Engineer: A tryptophan sits in one loop of this site, among several acidic residues. The target is a bacterial protein, annotated as a transcriptional regulator with an AbiEi antitoxin N-terminal domain.

Its sequence is: MKRFDILDLLVKQGNGYLCTSQALKHGVSKPTMAHYVRKRNMERVAHGVYLAEDAWPDTLYQLHLSNSRVIFSHETALMLHGLTEREPHTAYVTVCAGYNASHLRKQGVQVYQDNPNTYQVGIVNVKTFFGNTVLAYDMERTICDIIRSKKTMDIQVFRYAMREYMMNTHKNLLQLAKYARLFHIEPMVRLYTEVLL

The starting nanobody is: QVQLQESGGGLVQPGGSLRLSCAASGFNLRKYAMSWVRQAPGEGREWVSDIMGIDGSTFYADSVKGRFTIARDNVKNTLYLLMDSLKSDDTAVYYCARPFSQLFSHGVDAQHWGQGTQVTVSS

Analyst: Every structure and binding effect here is predicted by computation, and none is measured. Numbering is sequential along each chain, with no antibody scheme.

Engineer: What does tryptophan in place of the binder's Phe100, in CDR3, do?

Analyst: Phe100 contacts the target's Thr59, Leu60, Leu63, Thr90 and Ala91. The mutant ranks better and becomes the current lead. Tryptophan keeps a backbone hydrogen bond to Thr59, trades Leu60 and Ala91 for Gln107 and Val109, and hydrogen-bonds to the Gln107 backbone. That reach may outweigh the loss of packing between binder Leu103 and target Glu87.

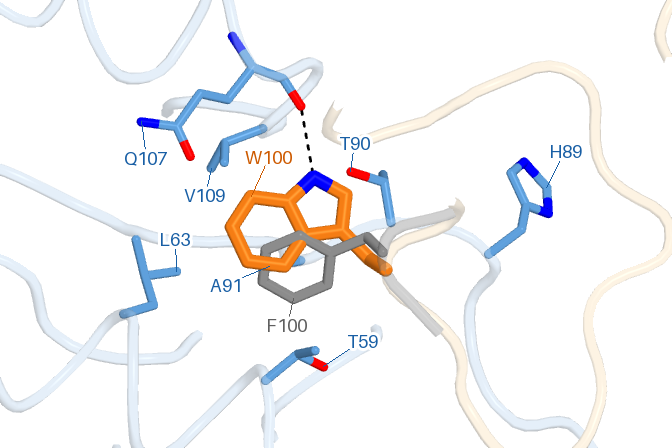
Tryptophan (orange) in place of Phe100 (gray), with target residues including Thr59, Leu63 and Gln107 in blue. Here and below, any dashes link polar atoms that lie close in one sampled model; the text goes by what most predictions agree on, which may be fewer bonds.

Engineer: And threonine in place of Asn28, in CDR1?

Analyst: Asn28 only grazes target Glu43. The ranking is essentially unchanged, so the lead stays. Threonine is just as peripheral, which probably explains it.

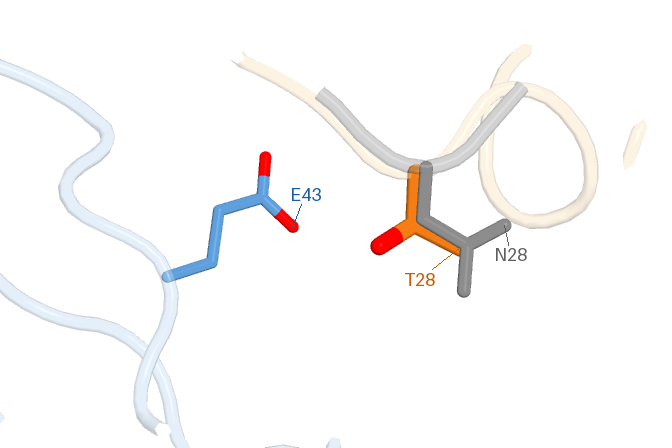
Threonine in place of Asn28, near target Glu43.

Engineer: What about histidine in place of Trp100?

Analyst: Trp100 spans the target from Thr59 to Val109. This mutant ranks far worse and cannot be placed reliably, so there are no contacts to interpret. A smaller, more polar ring may suit this partly hydrophobic patch poorly.

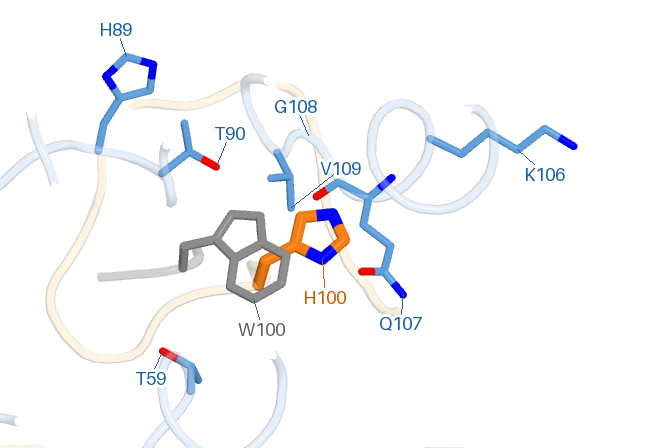
Histidine in place of Trp100, with target Thr59, Thr90 and Gln107.

Engineer: Arginine in place of Tyr32, in CDR1?

Analyst: Tyr32 hydrogen-bonds to target Glu43 and lies against Pro57. Arginine is predicted to weaken binding greatly, leaving no dependable pose. Its charge complements glutamate, but perhaps cannot replace the ring's fit.

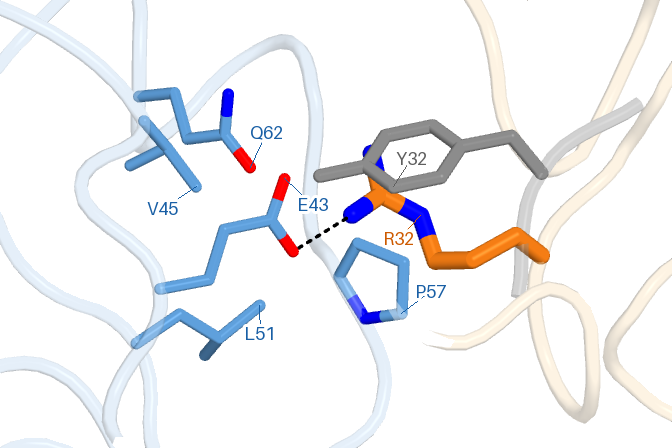
Arginine in place of Tyr32, with target Glu43 and Pro57.

Engineer: Next door, how does phenylalanine in place of Lys31 fare?

Analyst: Lys31 forms a salt bridge with target Glu43, hydrogen-bonds to the Ala52 and Ala55 backbones, and touches Pro57. The mutant ranks far worse, with its placement uncertain. The likely cause is that phenylalanine offers neither charge nor a side-chain hydrogen-bond donor.

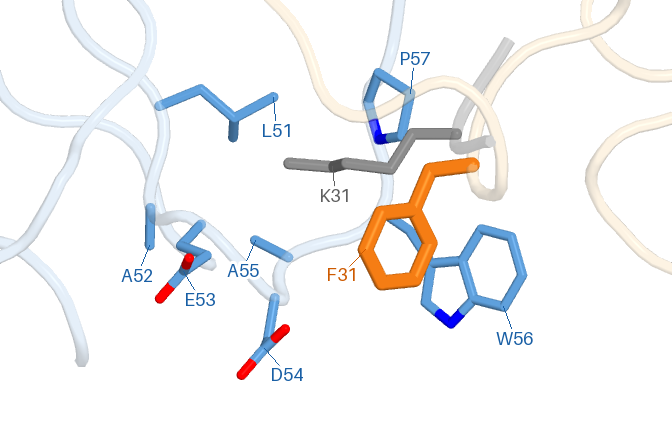
Phenylalanine in place of Lys31, with target Ala52, Ala55 and Trp56.

Engineer: And proline in place of Tyr32?

Analyst: That removes the ring meeting target Glu43 and Pro57, and is predicted to diminish binding sharply. No trustworthy complex emerges. Proline lacks tyrosine's reach and may also bend CDR1.

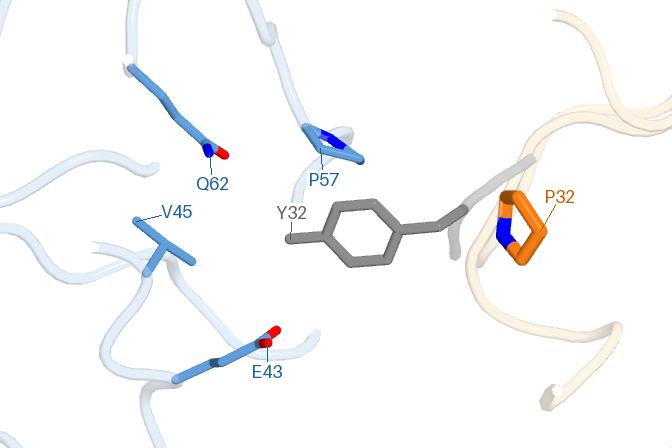
Proline in place of Tyr32, with target Glu43 and Pro57.

Engineer: What about glutamate in place of Gly26, in CDR1, with leucine in place of Ala110, in CDR3?

Analyst: Gly26 brushes target Arg44, and Ala110 skims target Gln107 and Gly108. The pair ranks far worse and has no clear pose. Lost flexibility or added bulk could be responsible, but neither substitution is isolated.

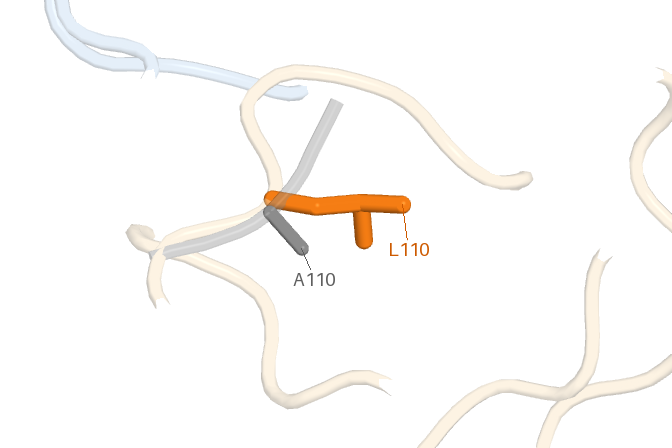
Leucine in place of Ala110, overlaid on the lead's pose.

Engineer: Asparagine in place of Tyr32?

Analyst: The lead's tyrosine still engages target Glu43 and Pro57. Asparagine is predicted to weaken binding severely, and the arrangement is unresolved. It can hydrogen-bond, but is probably too short to serve both partners.

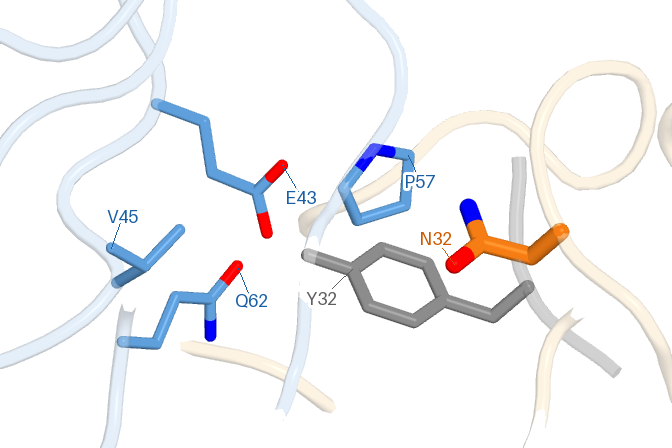
Asparagine in place of Tyr32, with target Glu43 and Pro57.

Engineer: How about serine in place of Asn28, plus aspartate in place of Gly53, in CDR2?

Analyst: Asn28 lightly touches target Glu43, as Gly53 does the target's loop tryptophan, Trp56. This mutant ranks far worse, without a credible pose. Aspartate might crowd that loop or repel its acidic residues, though serine could contribute.

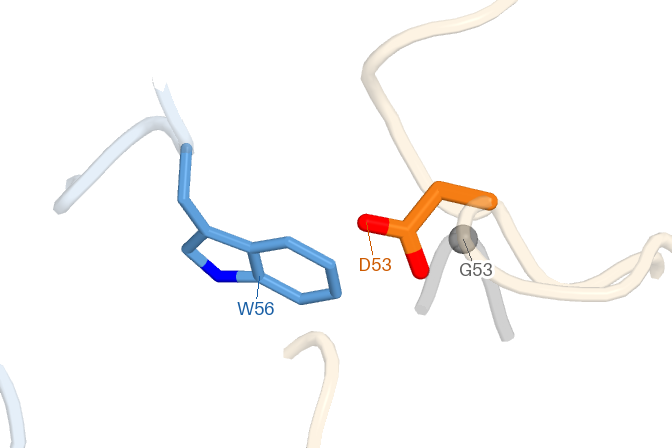
Aspartate in place of Gly53, near target Trp56.

Engineer: And threonine in place of Asn28, with methionine in place of Trp100?

Analyst: Asn28 grazes target Glu43, while Trp100 contacts target Thr59, Leu63, Thr90, Gln107 and Val109. The pair is predicted to boost binding, and both substitutions enter the current lead. Thr28 stays peripheral. Met100 keeps the backbone bond to Thr59 and rests against Leu63 and Thr90, while binder Gln102 gains hydrogen bonds to Thr59 and the target's Pro57 backbone. Since threonine alone changes little, methionine probably drives the gain, its flexibility perhaps letting CDR3 settle.

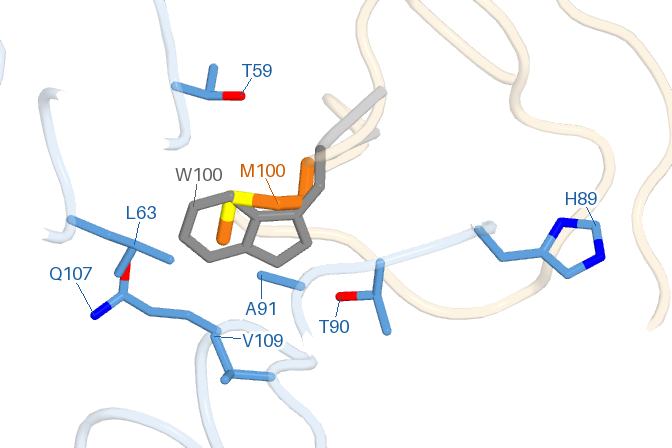
Methionine in place of Trp100, with target Thr59, Leu63 and Thr90.

Engineer: Further along CDR3, proline in place of Leu103?

Analyst: The Leu103 backbone hydrogen-bonds to target Glu87. Proline ranks far worse and yields no reliable complex. Having no amide hydrogen, it plausibly breaks that bond.

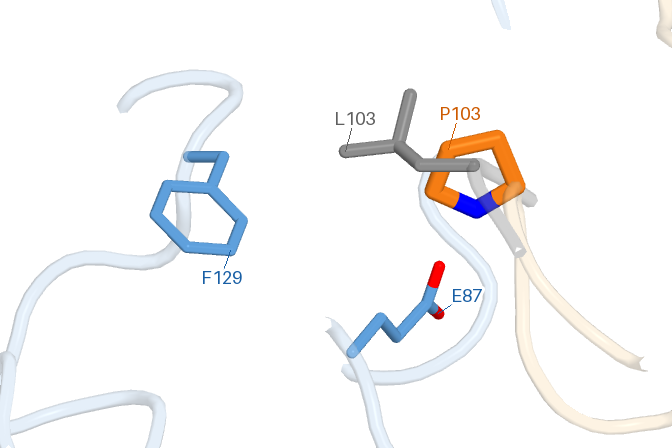
Proline in place of Leu103, overlaid on the lead's pose, with target Glu87 and Phe129.

Engineer: Aspartate in place of Gln111, also in CDR3?

Analyst: Gln111 lies against target Gln107 and hydrogen-bonds to it. The substitution is predicted to diminish binding greatly, with the pose in doubt. Aspartate is shorter and cannot donate a side-chain hydrogen bond, so it may lose that link.

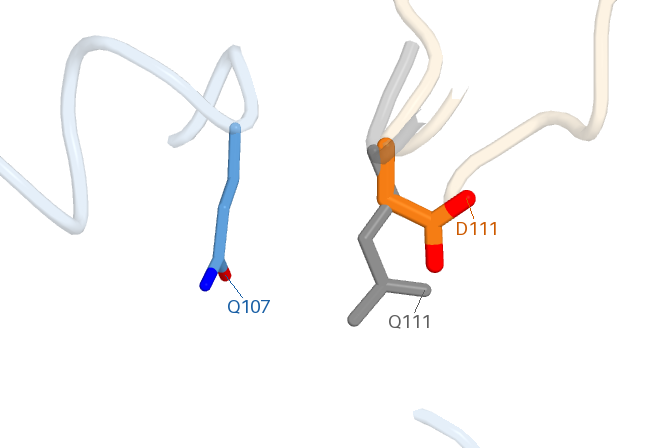
Aspartate in place of Gln111, near target Gln107.

Engineer: What does proline in place of Gly53 do?

Analyst: Gly53 has only a glancing contact with target Trp56. The mutant ranks far worse and finds no convincing placement. So faint a contact doesn't explain that; CDR2 may need backbone angles that proline forbids.

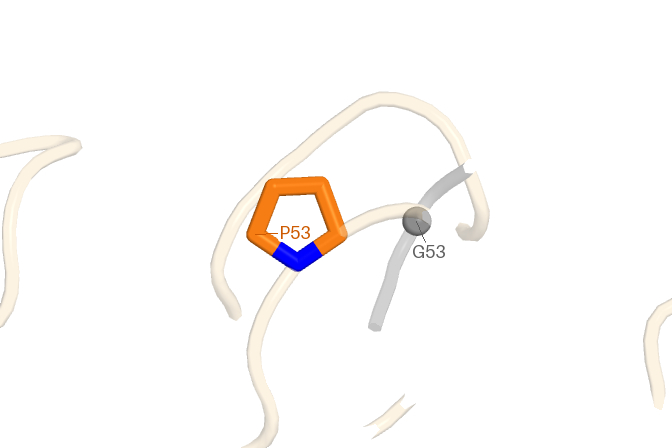
Proline in place of the binder's Gly53.

Engineer: And serine in place of Gly53, with glutamate in place of Ser101, in CDR3?

Analyst: Gly53 borders target Trp56, while Ser101 touches target His89 and hydrogen-bonds to the Pro88 and His89 backbones. Together the substitutions are predicted to weaken binding sharply, leaving the geometry unclear. Glutamate might be repelled by target Glu87, but losing glycine could matter too.

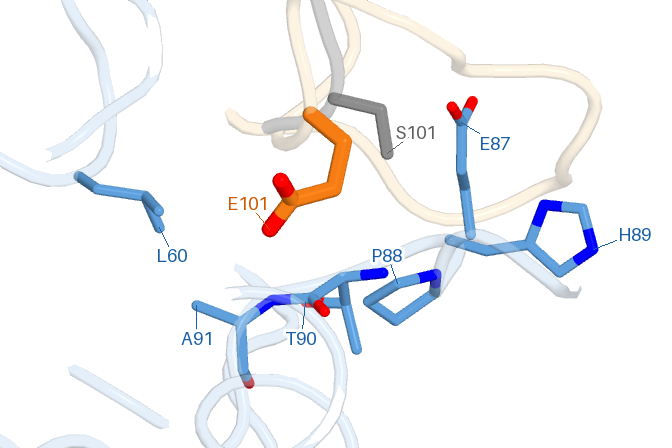
Glutamate in place of Ser101, with target Glu87, Pro88 and His89.

Engineer: Isoleucine in place of Arg30, in CDR1, with arginine in place of Ala110?

Analyst: Arg30 just reaches target Trp56, and Ala110 brushes target Lys106, Gln107 and Gly108. This pair ranks far worse, with no settled pose. Bulk or positive charge near Lys106 might hurt, although the two effects cannot be separated.

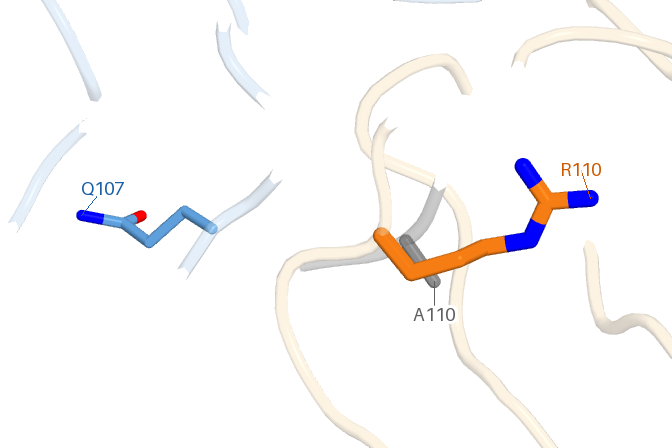
Arginine in place of Ala110, overlaid on the lead's pose, near target Gln107.

Engineer: What about phenylalanine in place of Leu103?

Analyst: Leu103 offers just its backbone bond to target Glu87. Phenylalanine is predicted to strengthen binding and joins the current lead. It keeps that bond and nestles against target Glu87, Phe129 and Phe130. Binder Ser101 also gains contact with Glu87, while Met100 loses its packing against target Leu63 and Thr90. The new aromatic contacts probably outweigh that loss.

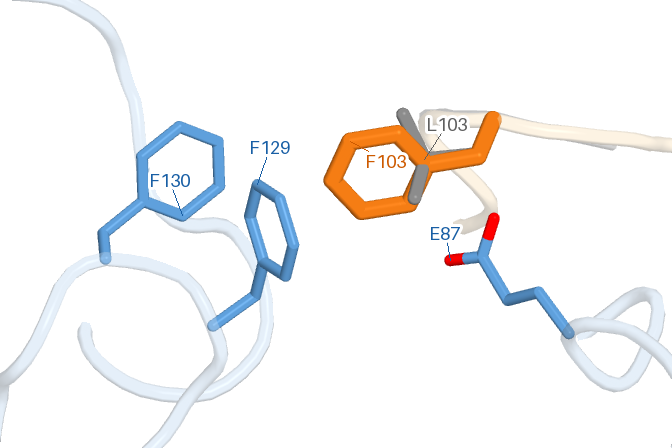
Phenylalanine in place of Leu103, with target Glu87, Phe129 and Phe130.

Engineer: On this lead, how does asparagine in place of Tyr32 fare?

Analyst: Tyr32 retains its contacts with target Glu43 and Pro57. Asparagine again ranks far worse and cannot be positioned with confidence. The CDR3 gains apparently do not make up for the missing tyrosine.

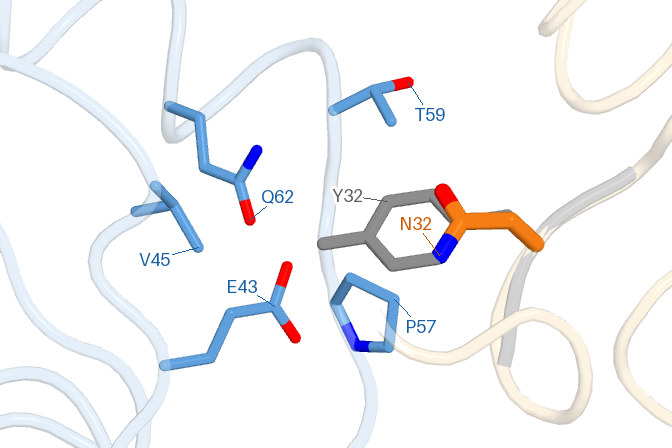
Asparagine in place of Tyr32, overlaid on the lead's pose, with target Glu43 and Pro57.

Engineer: Which design ranks best overall?

Analyst: The one carrying Thr28, Met100 and Phe103. It ranks far better than the start, and its interface is confidently predicted.

Its sequence is: QVQLQESGGGLVQPGGSLRLSCAASGFTLRKYAMSWVRQAPGEGREWVSDIMGIDGSTFYADSVKGRFTIARDNVKNTLYLLMDSLKSDDTAVYYCARPMSQFFSHGVDAQHWGQGTQVTVSS

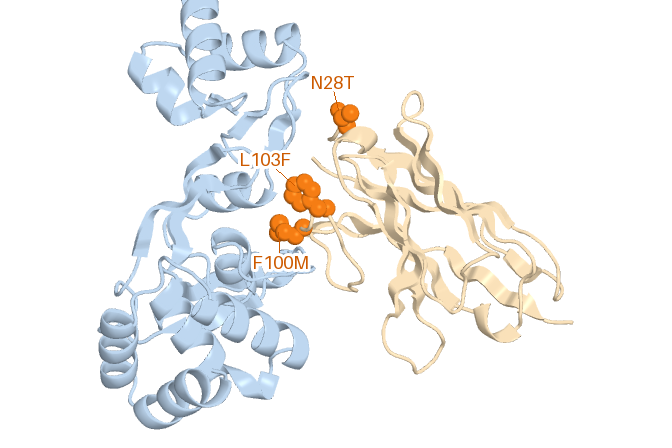
The final complex, with the target pale blue, the binder pale orange and the substituted side chains as orange spheres.

Engineer: So what does this target want from a binder?

Analyst: In CDR1, the predictions favor Lys31, donating hydrogen bonds to the target backbone at Glu53 and Ala55 while lying against Trp56, and Tyr32, whose ring and hydroxyl suit target Pro57 and Glu43. Position 28 accepts asparagine or threonine. In CDR2, hydrophobic Ile54 meets target Trp56 and Phe130, though no mutant tests it.

CDR3 carries most of the interface. Methionine is favored at 100, ahead of tryptophan and then phenylalanine, although only its backbone bond persists in the final model. An aromatic ring at 103 suits the target's Phe129 and Phe130. Binder Gln102, Asp109 and Gln111 hydrogen-bond to target Thr59, His89 and Gln107 respectively, and the binder backbone from 102 to 104 holds target Glu87.

The predictions disfavor replacing Tyr32, and also phenylalanine at 31, histidine at 100, aspartate at 111 and proline at 53 or 103. Keeping Gly53, Ser101 and Ala110 small looks prudent, though the evidence for the last two comes only from paired substitutions.